The target is methylated-DNA--[protein]-cysteine S-methyltransferase from Lactobacillaceae.

Target sequence: MTYYYQHLTLHHDYLIVTNDNGALAFVGSPDAGLAEAGRFGLTSLIDSALAAPAVAGVRALLTGQARRYAGALALTGTAFQQQVWAGLQQIPYGATWTYGQLATAIGRPTAVRAVATAVGKNPAMVVVPCHRVIRSDGQIGQFRGGVAMKRALLVLEAGGVSEF

Starting minibinder: HYSRAEVDDLFFYIITELNLDFNERQLERFLQDVEDAGGDVTREDLARAFQRQFPDVDFDEILDAVNAFFRFDDDFDFDFQ

In silico complex, binder last:
């Protein structure tokens, strides 16, 4: 399958990838480039303005101009992964859940390690809000884009100022 | 010994780590196999029970996932190489 991309350049550079209908398929880690997308199986990539609306949507989130992404998503994953990522989308802007709370919310309260693993495999960070899940002890936890970016997102959503 | 909750989590962990879809019968049979094996179940036994439901998946990949599951702390460590 062919995918389409453009870069979102702020303080860091983010790869934004869509399918052929402009639906968001992937949001890259800071400065990670095409190699990261390849590790998610996105190997047929074309630089195209088709991705431009997705870039604008992610930019609006990272600059605090929007609280929601309005475009369509086209996430690739197993049924269980999709269930976890749908659960993430239920966490309100500015709120956090624990990994255990997310596991309970998707109807698999015993599967906390599995849920945490699926959260880490989220292809569309920022938009599918894996940054809103923290450890039960209140520690911030891991994030594909790095702990610094996770903290910056949480600060932004709490009404603070962050740089991306 | 492994609790029922832990064995359930293990199943979902392996399918997630290895990007596998499953059906509920595979889960039920896996849980039953582990329960039937009793208290002396090894990590290799868990991997074999899983492979009985996913026979096309390489045993060493399953066993690696089992070992990684039991080294997991409250916040999993992942690194894209």
């Amino acid at each position: 399958m062919t995918y389409y991309y453009q870069h979102l350049t702020l303080h860091h550079d983010y790869l934004i990838v869509t399918n052929d209908n402009g639906a968001l398929a992937f949001v890259g880690s800071p400065d990670a480039g095409l190699a990261e997308a390849g590790r998610f199986g996105l190997t047929s990539l074309i630089d195209s303005a088709l991705a431009a609306p997705a870039v604008a949507g992610v930019r609006a989130l990272l600059t605090g101009q929007a609280r929601r992404y309005a475009g369509a998503l086209a996430l690739t994953g197993t049924a269980f992964q999709q269930q976890v990522w749908a659960g993430l989308q239920q966490i309100p802007y500015g709120a956090t859940w624990t990994y255990g709370q997310l596991a309970t919310a998707i109807g698999r309260p015993t599967a906390v390690r599995a849920v945490a693993t699926a959260v880490g495999k989220n292809p569309a960070m920022v938009v599918v809000p894996c940054h809103r899940v923290i450890r039960s002890d209140g520690q911030i936890g891991q994030f594909r884009g790095g702990v610094a970016m996770k903290r910056a997102l949480l600060v932004l959503e709490a009404g603070g100022v962050s740089e991306f | 010994h492994y609790s029922r909750a832990e064995v359930d989590d293990l199943f979902f962990y392996i399918i997630t780590e290895l990007n596998l879809d499953f059906n509920e019968r595979q889960l039920e049979r896996f849980l039953q196999d582990v329960e039937d094996a009793g208290g002396d179940v090894t990590r290799e036994d868990l991997a074999r029970a899983f492979q009985r439901q996913f026979p096309d998946v390489d045993f060493d990949e399953i066993l690696d996932a089992v070992n990684a599951f039991f080294r997991f702390d409250d916040d999993f460590d992942f690194d894209f190489q």

All structures and effects described here are model predictions, untested by experiment.

## Step 1: D75Y

The starting design is our first reference. Its loop residue Asp75 rests against the target's Gln142. D75Y appears to have no effect on predicted binding. The tyrosine only grazes the target's Arg135, so the ring probably adds little. We keep Asp75.

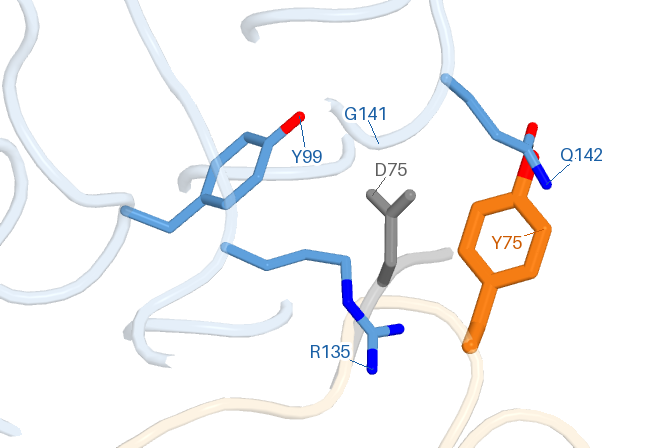
D75Y near Arg135 and Gln142, with the old side chain gray, the new one orange and target residues blue. Here and below, any dashes link polar atoms that lie close in one sampled model; some don't hold up in repeat predictions, and the text doesn't count them.

## Step 2: D9H

In helix 1, the binder's Asp9 lies against the target's Thr110, Ala111 and Arg113 and hydrogen-bonds to the backbone of Arg113 and Ala114. Of the reference and the D9H variant, the better predicted binder is the reference, by far. The variant cannot be placed reliably. A carboxylate suits the exposed amides at the start of a target helix, a role histidine probably cannot fill.

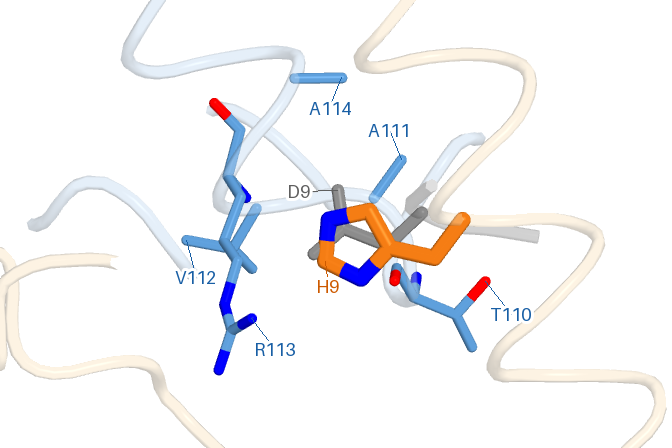
D9H beside target residues Thr110 through Ala114.

## Step 3: F69Y

Phe69, in binder helix 4, meets the target's Arg113 through packing and a backbone hydrogen bond. The prediction for F69Y: a setback. Tyrosine keeps these contacts, and binder Asp77 gains a salt bridge to target Arg135, but binder Glu6 and Tyr13 lose touch with Arg113. The added hydroxyl may unsettle that neighborhood.

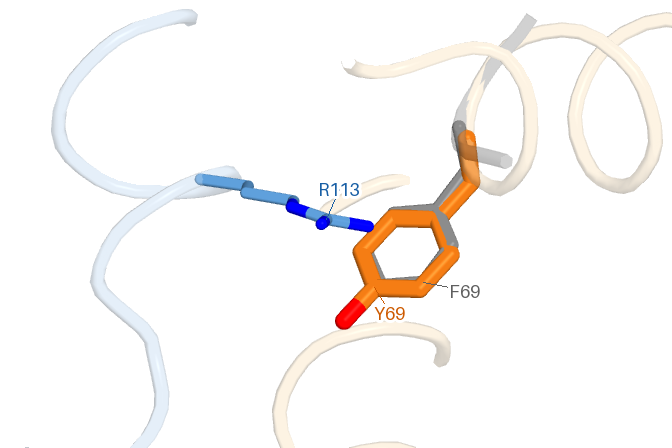
F69Y beside the target's Arg113.

## Step 4: D8L

Asp8, in binder helix 1, hydrogen-bonds to the target's Thr110. D8L appears to impair modelled binding. Leucine only brushes Thr110, and the salt bridge from binder Glu6 to target Arg113 disappears. Losing these polar contacts may explain the decline.

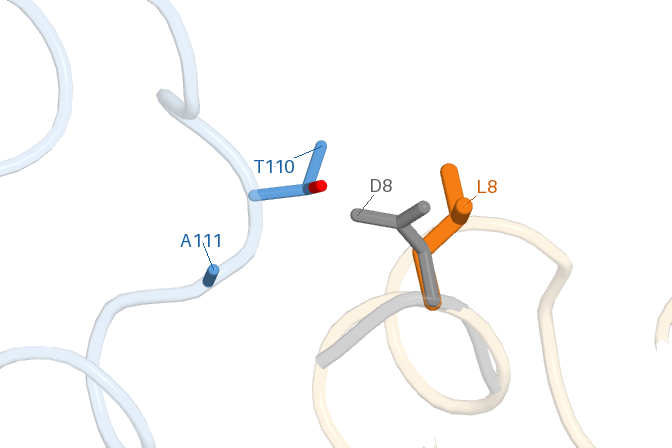
D8L near the target's Thr110 and Ala111.

## Step 5: Y13H

Tyr13, in binder helix 1, sits against the target's Arg113, Ala114 and Thr117. Between the reference and the Y13H variant, the predictions favor the variant, which becomes the new reference. Histidine leaves Arg113, keeps the other contacts and adds a hydrogen bond to Thr117. A compact polar ring seems to suit this spot, although contacts also shift elsewhere: binder Asp75 gains a hydrogen bond to target Ser136, while binder Thr16 loses its backbone bond to target Lys121.

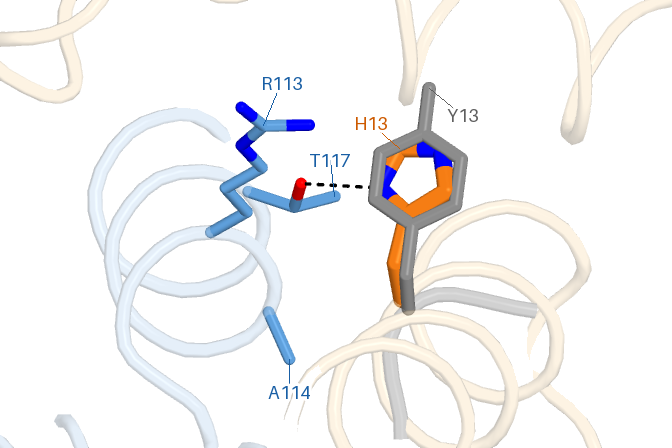
Y13H with the target's Arg113, Ala114 and Thr117.

## Step 6: F12S

Next along the binder helix, Phe12 packs against the target's Phe80 and Arg108. The computed result for F12S: a large setback. Serine hydrogen-bonds to Arg108 but no longer reaches Phe80, and binder Asp8, Phe72 and Asp75 also lose contacts. The new bond apparently cannot replace buried nonpolar surface.

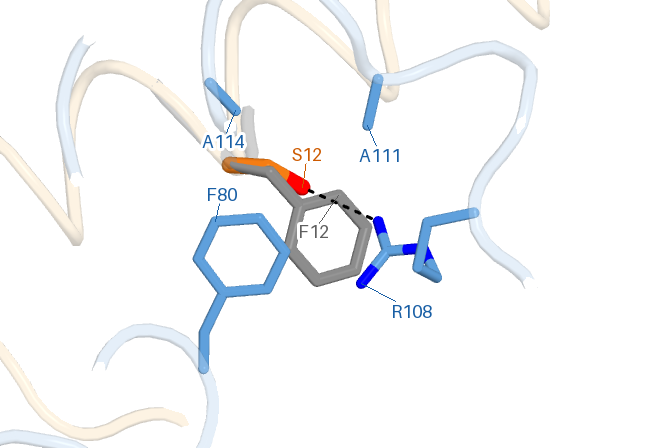
F12S facing the target's Phe80 and Arg108.

## Step 7: H13R

The binder's His13 touches the target's Ala114 and hydrogen-bonds to Thr117. H13R is predicted to impair binding severely. No dependable arrangement of the complex emerges. Arginine may be too long here, and its charge may be unwelcome near the target's Arg113.

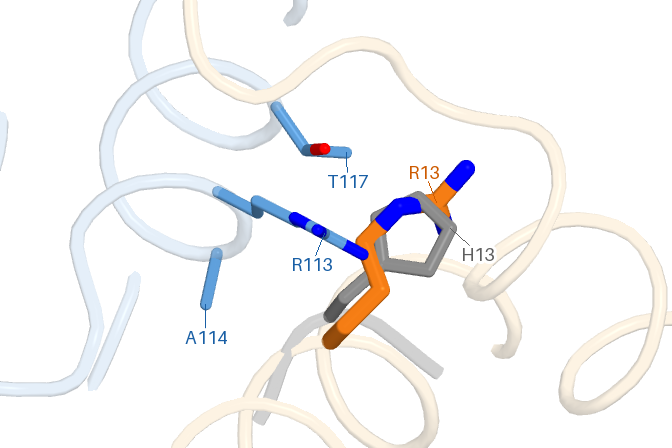
H13R near the target's Arg113, Ala114 and Thr117.

## Step 8: D77E

The binder's loop residue Asp77 forms a salt bridge with the target's Arg135, touches Gly141 and hydrogen-bonds to the Gln142 backbone. Of the reference and the D77E variant, neither is expected to bind better. Glutamate loses Arg135, keeps the other contacts and adds packing against Gln142, perhaps an even trade. Asp77 stays.

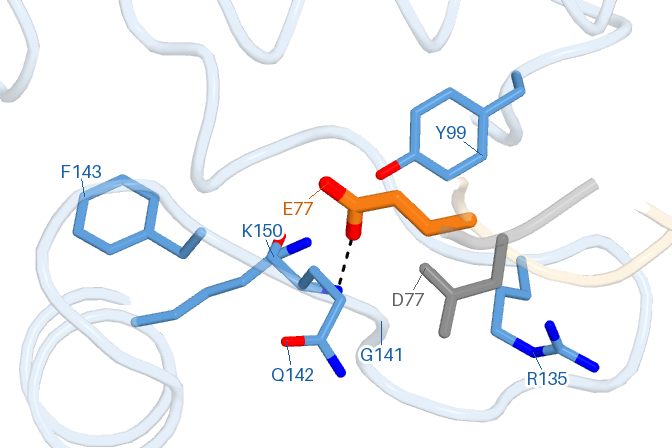
D77E with the target's Arg135, Gly141 and Gln142.

## Step 9: D36R

Asp36, in binder helix 2, has no lasting contact with the target. The prediction for D36R: a neutral change, so it is not kept. Arginine finds no partner on the target either, which probably explains why reversing the charge matters so little.

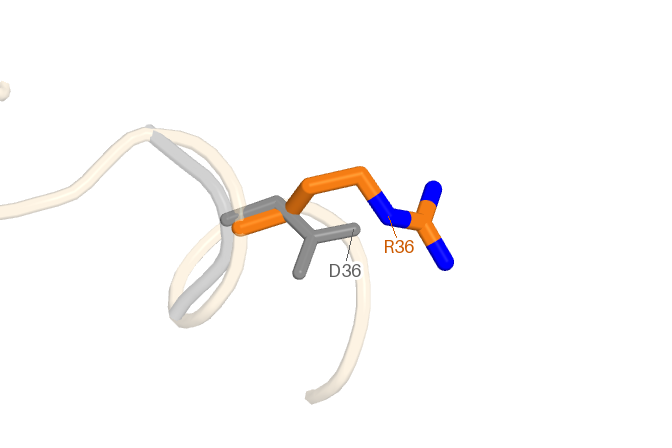
D36R, with no target residue close enough to show.

## Step 10: L20I

Leu20, in a binder loop, just brushes the target's Thr78. L20I appears to leave predicted binding unchanged. Isoleucine touches Thr78 just as lightly, and a new contact between binder Phe76 and target Tyr99 brings no evident benefit. Branching probably matters little at this fringe, and Leu20 stays.

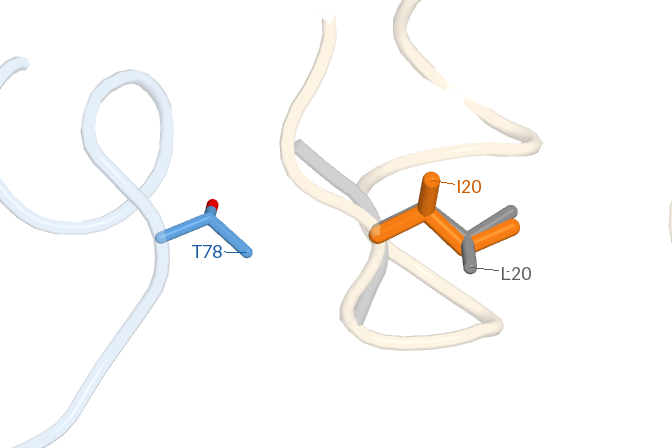
L20I beside the target's Thr78.

## Step 11: F69G

This edit removes the ring that binder Phe69 lays against the target's Arg113. Of the reference and the F69G variant, the reference is predicted to bind far better. The variant's placement is uncertain. Glycine offers no side chain for packing and may loosen helix 4. Together with F69Y, this suggests a preference for an unmodified phenyl ring.

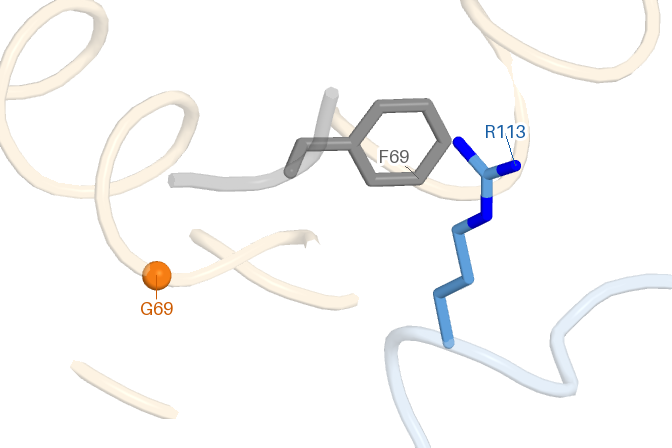
F69G laid onto the reference's pose, beside the target's Arg113.

## Step 12: F12L

We return to binder Phe12 and its packing against the target's Phe80 and Arg108. The computed result for F12L: an improvement, carried forward in the new reference. Leucine keeps both partners, although binder Asp8 loses its hydrogen bond to target Thr110. Given the serine result, nonpolar bulk seems to matter more than aromaticity. The contacts do not explain why leucine beats phenylalanine.

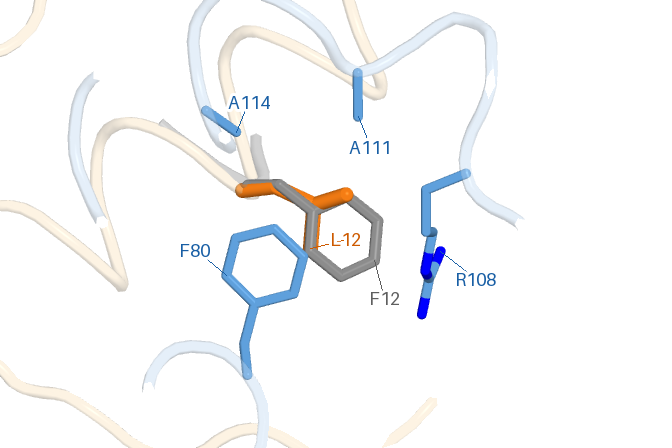
F12L facing the target's Phe80 and Arg108.

## Step 13: F22W

Phe22, in a binder loop, makes only glancing contact with the target's Arg108. F22W appears to impair modelled binding greatly. Tryptophan engages Arg108 no better, while the neighboring binder Asp21 loses its packing against target Thr78 and its hydrogen bond to the Ala79 backbone. The larger ring probably displaces the loop.

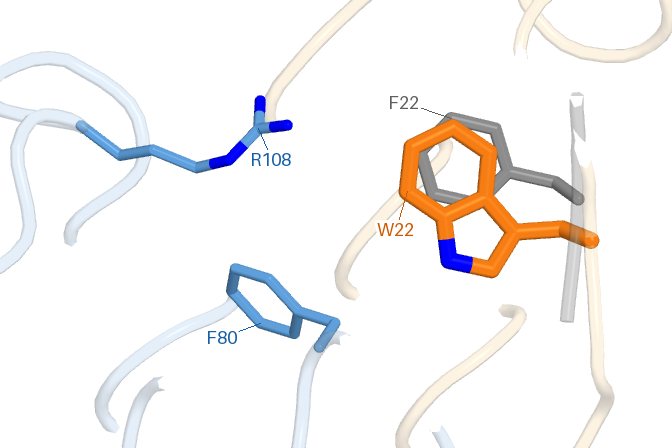
F22W near the target's Phe80 and Arg108.

## Step 14: D77E

In the current reference, binder Asp77 lies against the target's Arg135 in a salt bridge. Between this reference and its D77E variant, the predictions favor neither. Glutamate exchanges Arg135 for contact with target Gln142, again suggesting that this bridge is dispensable. We retain Asp77.

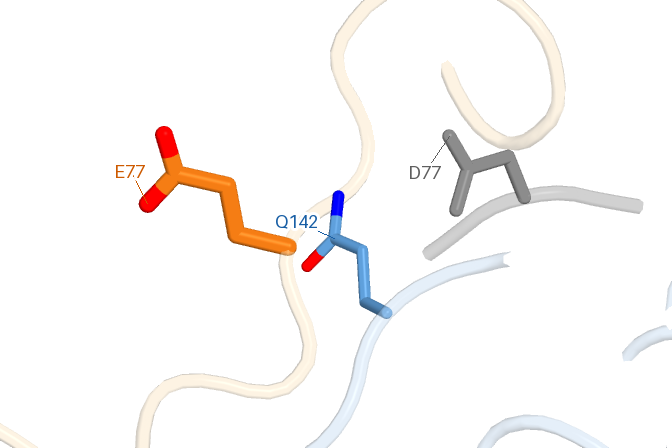
D77E near the target's Gln142, with the old binder laid onto the new pose.

## Step 15: F72M

The binder's loop residue Phe72 rests on the target's Arg113 and Ala116. The prediction for F72M: a neutral change, leaving Phe72 in place. Methionine holds only Arg113, which regains its salt bridge with binder Glu6. A long, flexible nonpolar chain can apparently stand in for the ring.

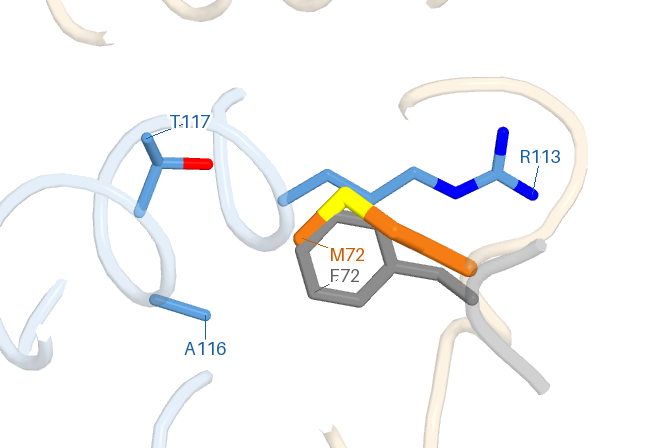
F72M with the target's Arg113, Ala116 and Thr117.

## Step 16: F72V

Now valine replaces binder Phe72, which still touches the target's Arg113 and Ala116. F72V is expected to impair binding. Valine makes no consistent target contact, although binder Phe78 now meets Ala116. Unlike methionine, valine is probably too short to span the gap.

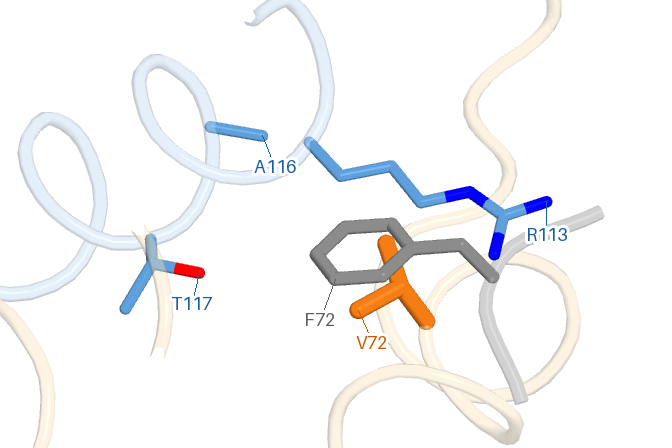
F72V with the target's Arg113, Ala116 and Thr117.

## Step 17: F54Y

Phe54, in a binder loop, does not regularly touch the target. Of the reference and the F54Y variant, neither is the better predicted binder, so Phe54 stays. Binder Phe78 picks up contact with target Tyr99, but the new hydroxyl remains outside the interface, where it presumably matters little.

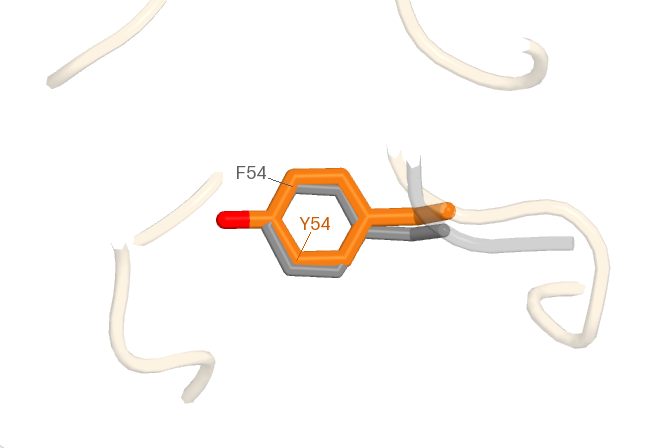
F54Y, with no target residue near enough to draw.

## What this target wants

The best design overall is Y13H+F12L, predicted to bind far better than the start, with a confidently modelled interface.

Final sequence: HYSRAEVDDLFLHIITELNLDFNERQLERFLQDVEDAGGDVTREDLARAFQRQFPDVDFDEILDAVNAFFRFDDDFDFDFQ

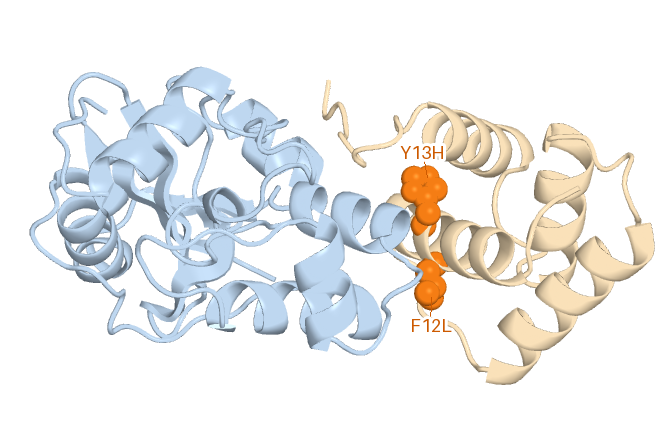
The final complex, with the target pale blue, the binder pale orange and the Y13H+F12L side chains as orange spheres.

The predictions favor an interface built around binder helix 1. They prefer aspartate at position 9 for the backbone of target Arg113 and Ala114, a nonpolar side chain such as leucine at 12 for Phe80 and Arg108, and histidine at 13 for Thr117. Against the target's Arg113, they favor phenylalanine at binder position 69 and a nonpolar residue with reach, phenylalanine or methionine, at 72.

Binder Thr16, Glu17, Asn19 and Asp21 add modelled hydrogen bonds to target Ala79, Gln81 and Lys121, though no edit tests them directly. The binder's acidic tail pairs with target Arg135 but tolerates the edits tried at 75 and 77.

The predictions argue against histidine at binder position 9, arginine at 13 and small side chains at 12, 69 or 72. They also disfavor leucine at 8, an added hydroxyl at 69 and a larger ring at 22, where even a residue at the margin can apparently disturb its neighbor's contacts.